# Designing a minibinder for an ACT domain-containing protein

The target is an ACT domain-containing protein from Eubacteriales.

Target sequence: MKGILTVVGRDEIGIIAGISNALSKLNINILDVNQTIMNSHFTMFMVVDLVRSDFSFDEIKNELTNLGKKMNLDIKIQREEIFESMHNI

Starting binder: DIFEGMTEPEAVRTLLEMYRNSRRIARRQIRETKALIAELEAKDDGGDERLANQINFLRLLKRQTKRHLVKVIAMVAITEAAVAAVES

Folding the sequences together gives this model.
Amino acid sequence: MKGILTVVGRDEIGIIAGISNALSKLNINILDVNQTIMNSHFTMFMVVDLVRSDFSFDEIKNELTNLGKKMNLDIKIQREEIFESMHNI
Amino acid sequence: DIFEGMTEPEAVRTLLEMYRNSRRIARRQIRETKALIAELEAKDDGGDERLANQINFLRLLKRQTKRHLVKVIAMVAITEAAVAAVES
Repeated sequence: MKGILTVVGRDEIGIIAGISNALSKLNINILDVNQTIMNSHFTMFMVVDLVRSDFSFDEIKNELTNLGKKMNLDIKIQREEIFESMHNI
Repeated sequence: DIFEGMTEPEAVRTLLEMYRNSRRIARRQIRETKALIAELEAKDDGGDERLANQINFLRLLKRQTKRHLVKVIAMVAITEAAVAAVES
């Protein structure tokens, strides 16, 4: 099962370690990454593989939402199929 | 509109500051990512697949952030030239 993971927010020291550690704990495999940094803000767009995670999709979504609250980031994940349906692709 | 009420020189200087901030942050993130890869590689003896996947993510992120930085460096140079033109 593939997903689309987006991280949007204000840059801070340690943000890469925080994101990296959370993805590792959830056993999320990153297939592709694109990042744009504009002024003090960034957008990270990732294609992920969830097949190896021991967590359900809803558990992963909740953990990423909680991480976003802790790090003051907007973190969202969608299943790839739902993302494609929403954008007619 | 972040440029509302600004003269053209003020607007171009604001844009230059924004690109310079993007450049500074991209460079710092690349340094942080490189340092984290080195830290994790020192722990990796080849037997931990989660660690290998974490390192792979960081390598992908570093590569993509470097590609973005190249674009930002170009925008800084273009905007510096624009500032010089409007202030001359």

All structures and binding effects here are predicted by computer rather than measured in a laboratory.

## The binder's first and second helices

Problem: Following I25L and N53R, how does predicted binding compare with the parent sequence, the best design so far?

Solution: It is worse. Binder Ile25 rests against target Asp11, Ile37 and Ser40, while binder Asn53 only grazes the target. The variant has no reliable docked structure, and this round cannot separate the two mutations.

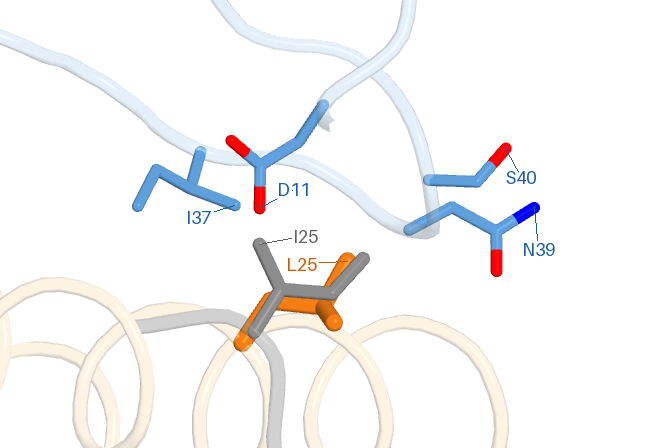
I25L near target Asp11, Ile37 and Ser40, with the old side chain gray, the new one orange and target residues blue. In every panel, a dashed line is a polar contact in that particular model; the text goes by what most predictions agree on, which may be fewer bonds.

Problem: Is Q29D, in the first helix, a predicted upgrade?

Solution: No, it is a large downgrade. Binder Gln29 hydrogen-bonds to target Asp11 and Gln35 and touches Ile16. Aspartate gives no dependable pose, plausibly because it cannot donate those bonds and brings negative charge near Asp11.

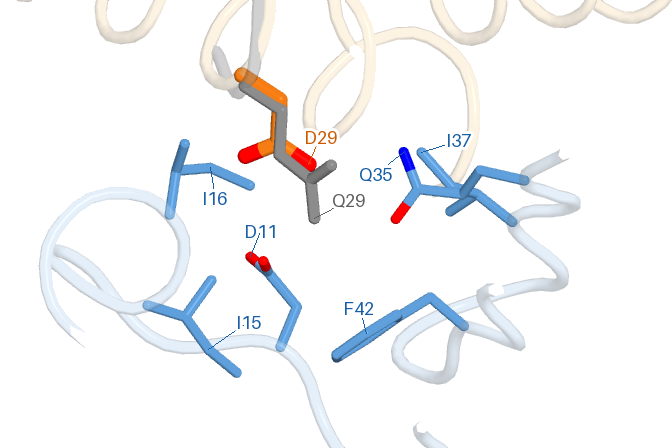
Q29D overlaid on the parent's pose, near target Asp11, Ile16 and Gln35.

Problem: If F57I and H68M were made in the second helix, would predicted binding suffer?

Solution: Yes, badly. Binder Phe57 lies against target Ile19, Ser20, Leu23, Ile30, Val33 and Met46, a largely hydrophobic patch. Binder His68 contacts target Thr36 and bonds to Ile37's backbone. The variant cannot be placed confidently, and losing either ring could be responsible.

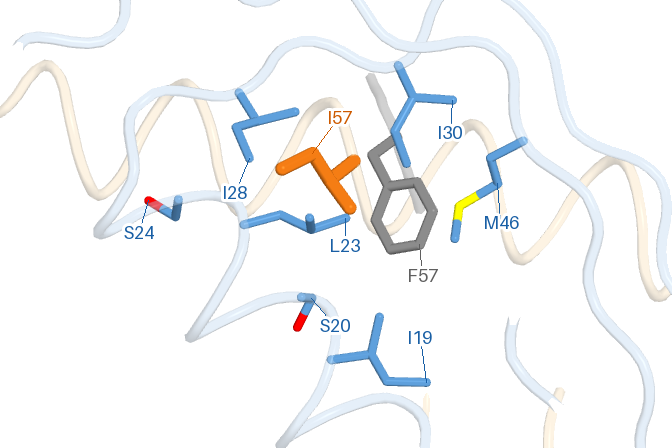
F57I beside target Ile19, Leu23, Ile30 and Met46.

Problem: Following Q54Y, how is the binder expected to compare with the parent sequence?

Solution: It binds far worse in the model. Binder Gln54 hydrogen-bonds to Ser20 and Asn21 on the target's helix. Tyrosine leaves the docking uncertain, perhaps because its rigid ring cannot reproduce the amide's bonds.

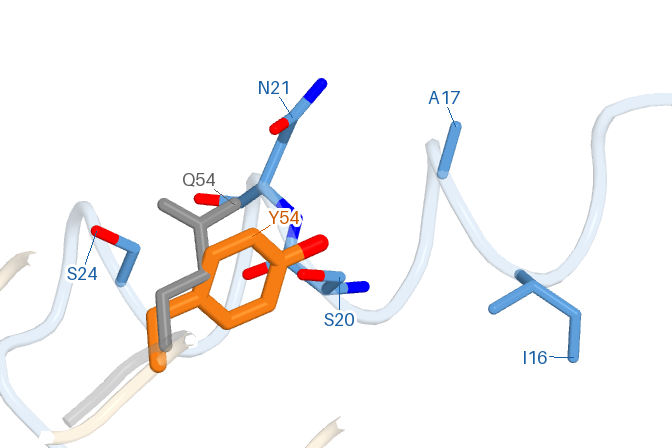
Q54Y overlaid on the parent's pose, near target Ser20, Asn21 and Ser24.

Problem: Is R28A an upgrade for computed binding?

Solution: No, it is a downgrade. Binder Arg28 forms a salt bridge with target Asp11 and leans on Ile13. Alanine has neither the charge nor the reach, which may explain why no trustworthy pose emerges.

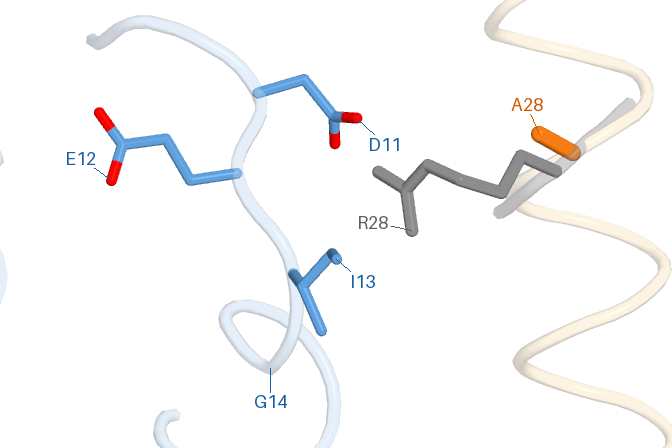
R28A beside the target loop holding Asp11 and Ile13.

Problem: If N53G and Q54D were made, would modelled binding suffer?

Solution: Yes, severely, and the pose is uncertain. Aspartate may be too short to replace binder Gln54's bonds to target Ser20 and Asn21, while glycine tends to loosen helices. Their effects cannot be separated.

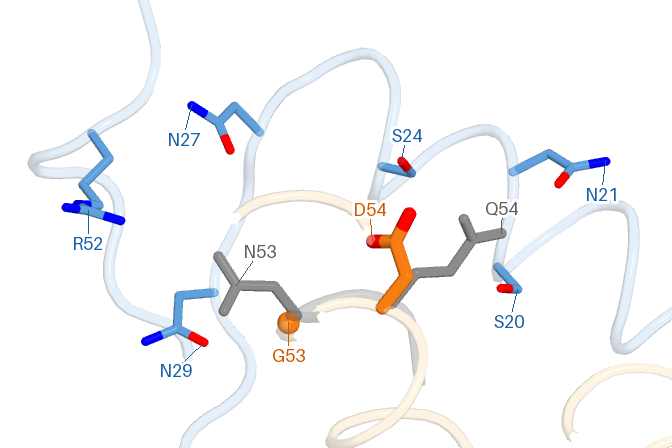
Q54D and N53G overlaid on the parent's pose, near target Ser20, Asn21 and Asn27.

Problem: Following E32R, how does predicted binding compare with the parent's?

Solution: It is far worse, with no convincing placement. Binder Glu32 merely brushes target Gly14, so its contacts do not explain the cost of this charge reversal.

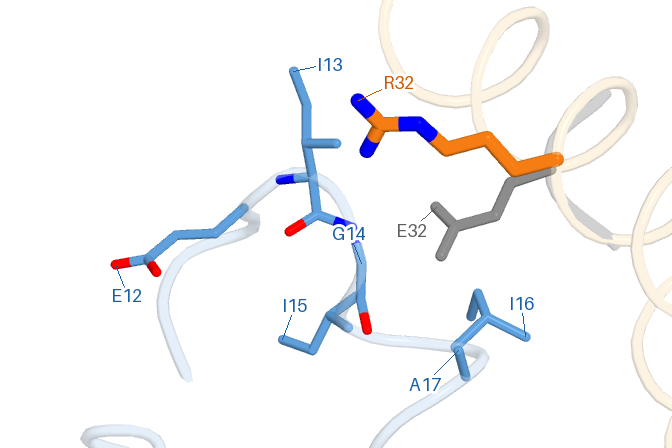
E32R overlaid on the parent's pose, near target Ile13, Gly14 and Ile15.

Problem: Is I25L alone a predicted upgrade?

Solution: No, it is a steep downgrade, again without reliable docking. Leucine matches isoleucine in size but branches farther from the backbone, suggesting that shape matters against target Asp11 and Ile37.

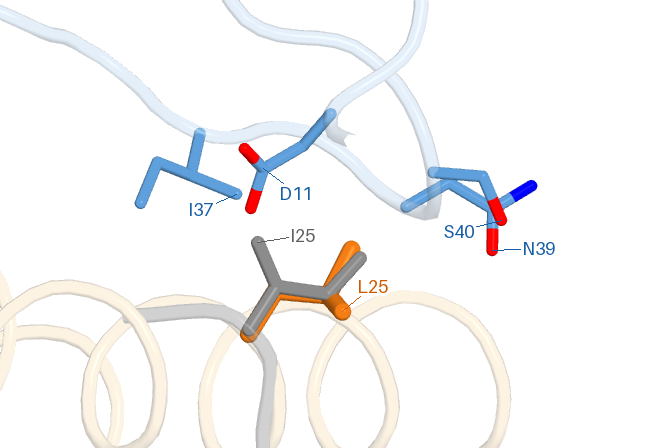
I25L beside target Asp11, Ile37, Asn39 and Ser40.

## Along the target's strand and neighbouring loops

Problem: If H68F were made, would predicted binding suffer?

Solution: No, it would improve. Binder Phe68 gives up histidine's bond to the backbone of target Ile37 but still packs against Thr36 and Ile37. Binder Gln64 also gains packing and a hydrogen bond with target Gln35. A nonpolar ring appears to suit this stretch of strand, and H68F joins the parent sequence.

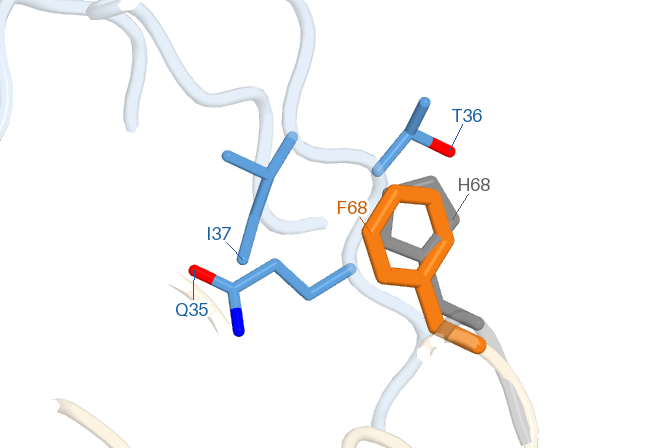
H68F against target Gln35, Thr36 and Ile37.

Problem: Following Q29S, how does the model compare the binder with its new parent?

Solution: It is predicted to bind worse. Serine keeps the bond to target Gln35 but loses Asp11 and Ile16, probably for lack of reach. Binder Arg28 also loses a bond to target Glu12's backbone.

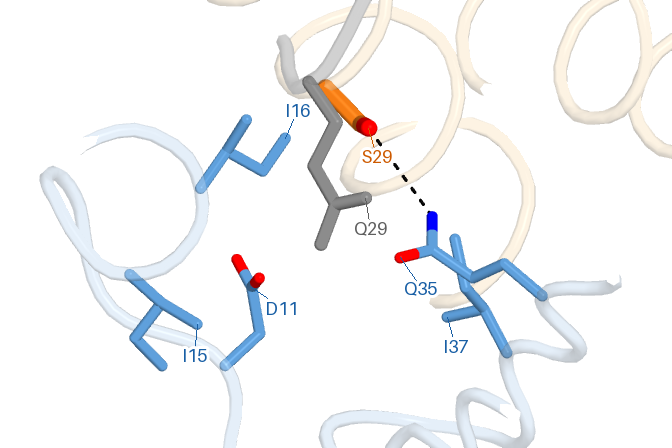
Q29S near target Asp11, Ile16 and Gln35.

Problem: Is Q29L an upgrade for expected binding?

Solution: No, it is a major downgrade. Leucine cannot form glutamine's hydrogen bonds and only skims target Asp11, Ile16, Gln35 and Ile37. It seems to sacrifice polar contacts without gaining useful packing.

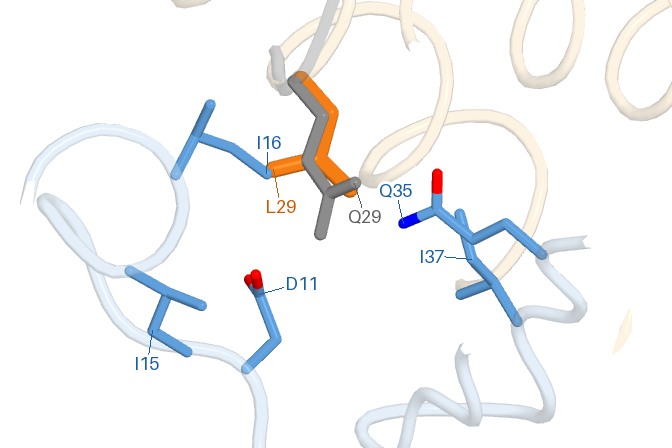
Q29L near target Asp11, Ile16, Gln35 and Ile37.

Problem: If R28K and R50N were made, would computed binding suffer?

Solution: Yes, greatly. Binder Arg28 and Arg50 form salt bridges with target Asp11 and Asp54, respectively, and each bonds to the target's backbone. Lysine keeps the charge with fewer bonding options, while asparagine drops it. With no credible pose, neither mutation can be singled out.

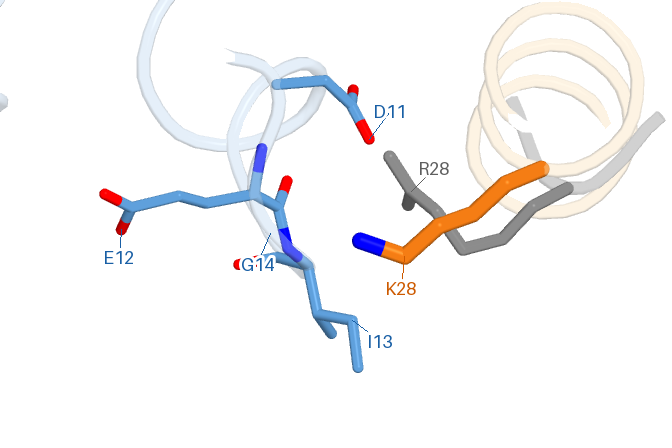
R28K overlaid on the parent's pose, near target Asp11, Glu12 and Ile13.

Problem: Following Q64S and T65L, how does predicted binding compare with the parent sequence?

Solution: It is better. Binder Ser64 loses glutamine's bond to target Asn34 but keeps one to Gln35's backbone. Binder Leu65 gives up threonine's bond to Gln35 and barely reaches the target. Elsewhere, binder Phe57 gains contact with target Met44, and binder Leu60 with target Val33. The helix may sit more snugly, though neither mutation can take sole credit. Both are carried forward.

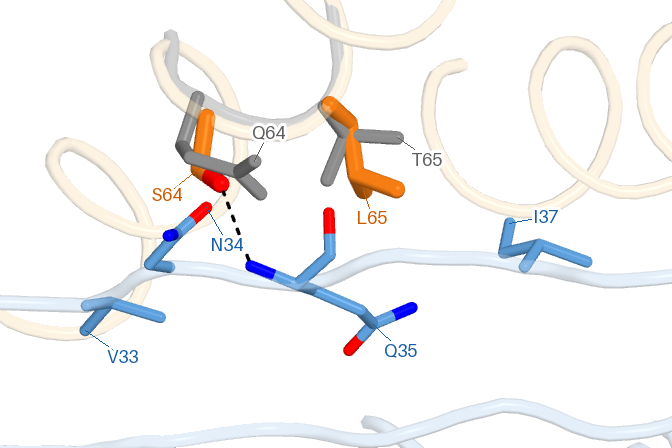
Q64S and T65L along target Val33, Asn34, Gln35 and Ile37.

## The hydrophobic face and its surroundings

Problem: Is F57V a predicted upgrade?

Solution: No, it is a large downgrade. Valine still touches target Ser20 and Ile30 but loses Leu23, Val33, Met44 and Met46. This patch apparently needs a large side chain, consistent with the earlier variant containing F57I.

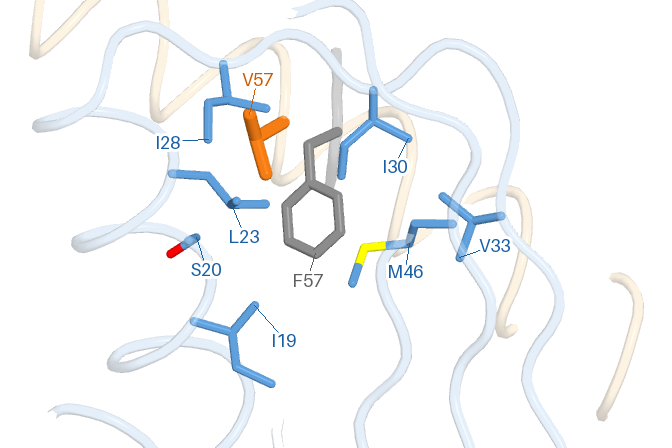
F57V facing target Leu23, Ile30, Val33 and Met46.

Problem: If R50K were made, would modelled binding suffer?

Solution: No, it would hold about steady. Binder Lys50 loses the salt bridge to target Asp54 and the bond to Lys25, but still touches Asn27, and its backbone bonds to Ser24. That salt bridge therefore seems dispensable. The parent keeps arginine.

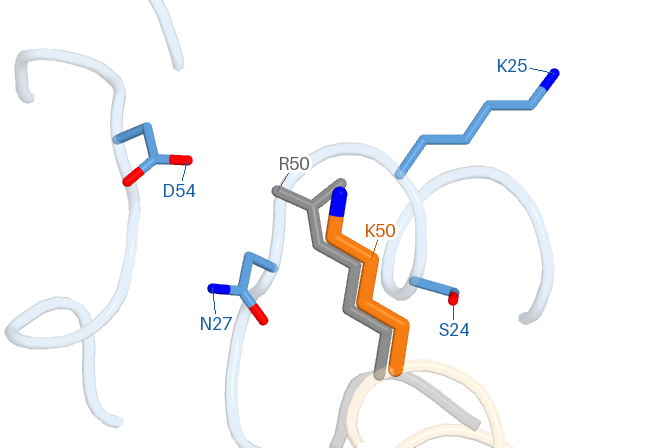
R50K near target Ser24, Lys25, Asn27 and Asp54.

Problem: Following Q29I, how is the binder expected to compare with its parent?

Solution: Predicted binding is far worse. Isoleucine packs against target Ile16 and Phe42 but forfeits the bonds to Asp11 and Gln35. Reaching hydrophobic residues does not appear to be enough.

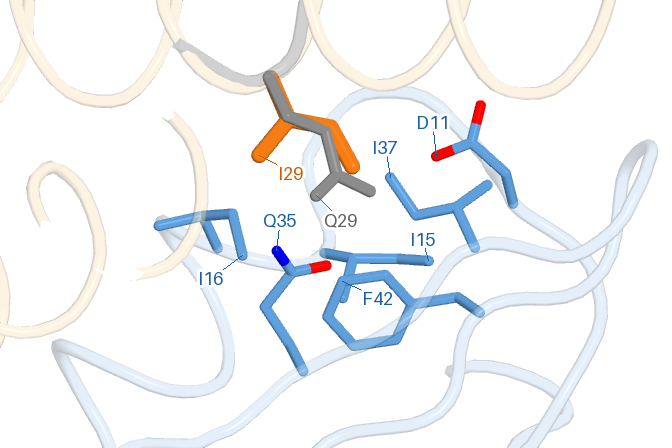
Q29I near target Asp11, Ile16, Gln35 and Phe42.

Problem: Is Q29W an upgrade for computed binding?

Solution: Yes, it is. Tryptophan loses the bond to target Gln35, but its ring NH preserves the one to Asp11 while its broad face contacts Ile16, Ile37, Phe42 and Met44. Aspartate, serine, leucine and isoleucine cannot offer this pairing of a far-reaching donor with packing, which likely explains the difference. Binder Leu61 sheds some contacts, while binder Ser64 gains a bond to target Val33. Q29W enters the parent sequence.

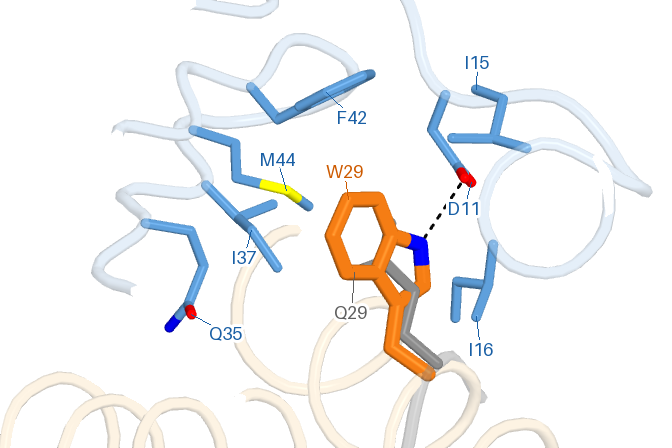
Q29W among target Asp11, Ile16, Ile37, Phe42 and Met44.

Problem: If A82L were made, late in the second helix, would predicted binding suffer?

Solution: Yes, sharply. Neither alanine nor leucine makes steady target contact, so the interface offers no explanation. The extra bulk might disturb the binder's own fold.

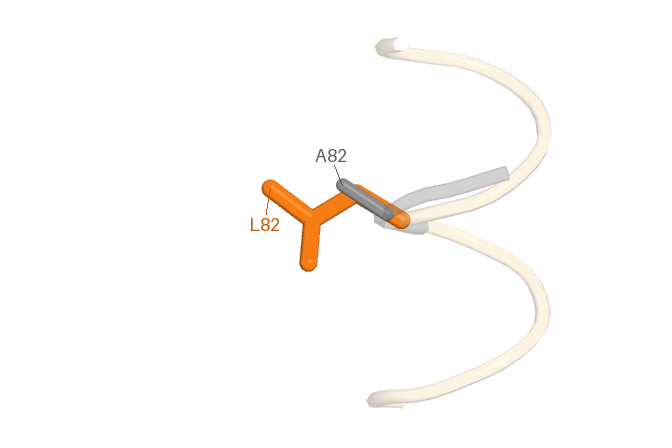
A82L, with no target residue close enough to draw.

Problem: Following S64N, how does modelled binding compare with the parent sequence?

Solution: It is worse. Asparagine retains the bond to target Val33's backbone, and its own backbone still bonds to Gln35, but serine's additional bond to Gln35 disappears. Binder Asn56 and Leu60 also lose contacts with target Ile30 and Val33, respectively. The larger side chain may nudge the helix away from the strand.

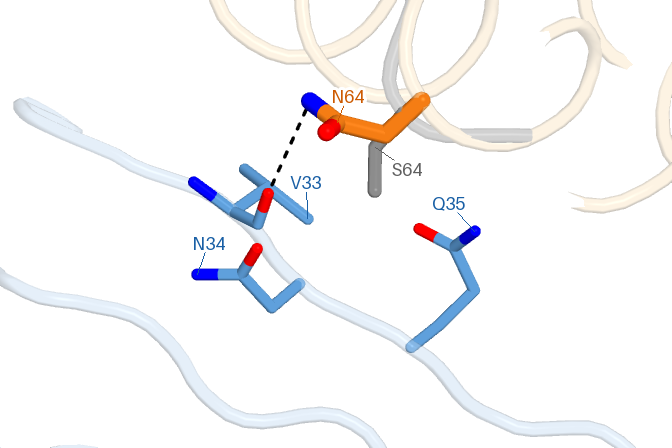
S64N beside target Val33, Asn34 and Gln35.

## What this target wants from a binder

The best design carries Q29W, Q64S, T65L and H68F. It has a confidently modelled interface and is predicted to bind far better than the start.

Final binder: DIFEGMTEPEAVRTLLEMYRNSRRIARRWIRETKALIAELEAKDDGGDERLANQINFLRLLKRSLKRFLVKVIAMVAITEAAVAAVES

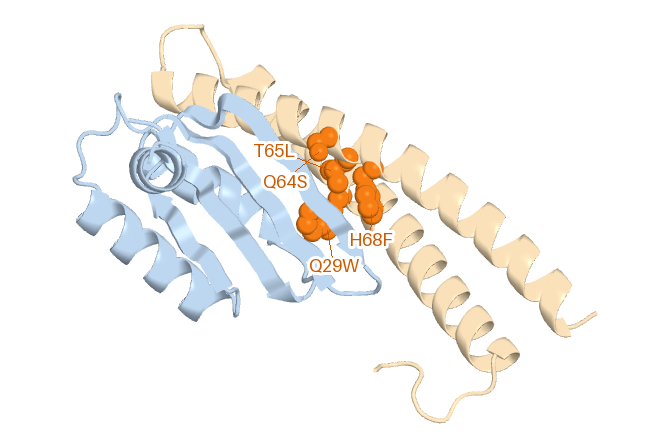
The final complex, with the target pale blue, the binder pale orange and changed side chains as orange spheres.

The predictions favor two aromatic anchors on the binder. Trp29 donates a hydrogen bond to target Asp11 while covering nearby hydrophobic residues, and Phe57 spans the patch around target Leu23, Val33 and Met46. Along the target's strand, they favor a nonpolar ring at binder position 68 and a small hydroxyl at 64, tested alongside Leu65.

They also favor keeping binder Ile25 for its shape, Arg28 for its salt bridge to target Asp11, and Gln54 for its bonds to target Ser20 and Asn21. Binder position 50 accepts arginine or lysine.

The models argue against shrinking binder Phe57, putting an acidic, short or purely aliphatic residue at 29, or replacing Gln54 with tyrosine. They also disfavor E32R and A82L, showing that a position with little or no target contact is not necessarily free to change.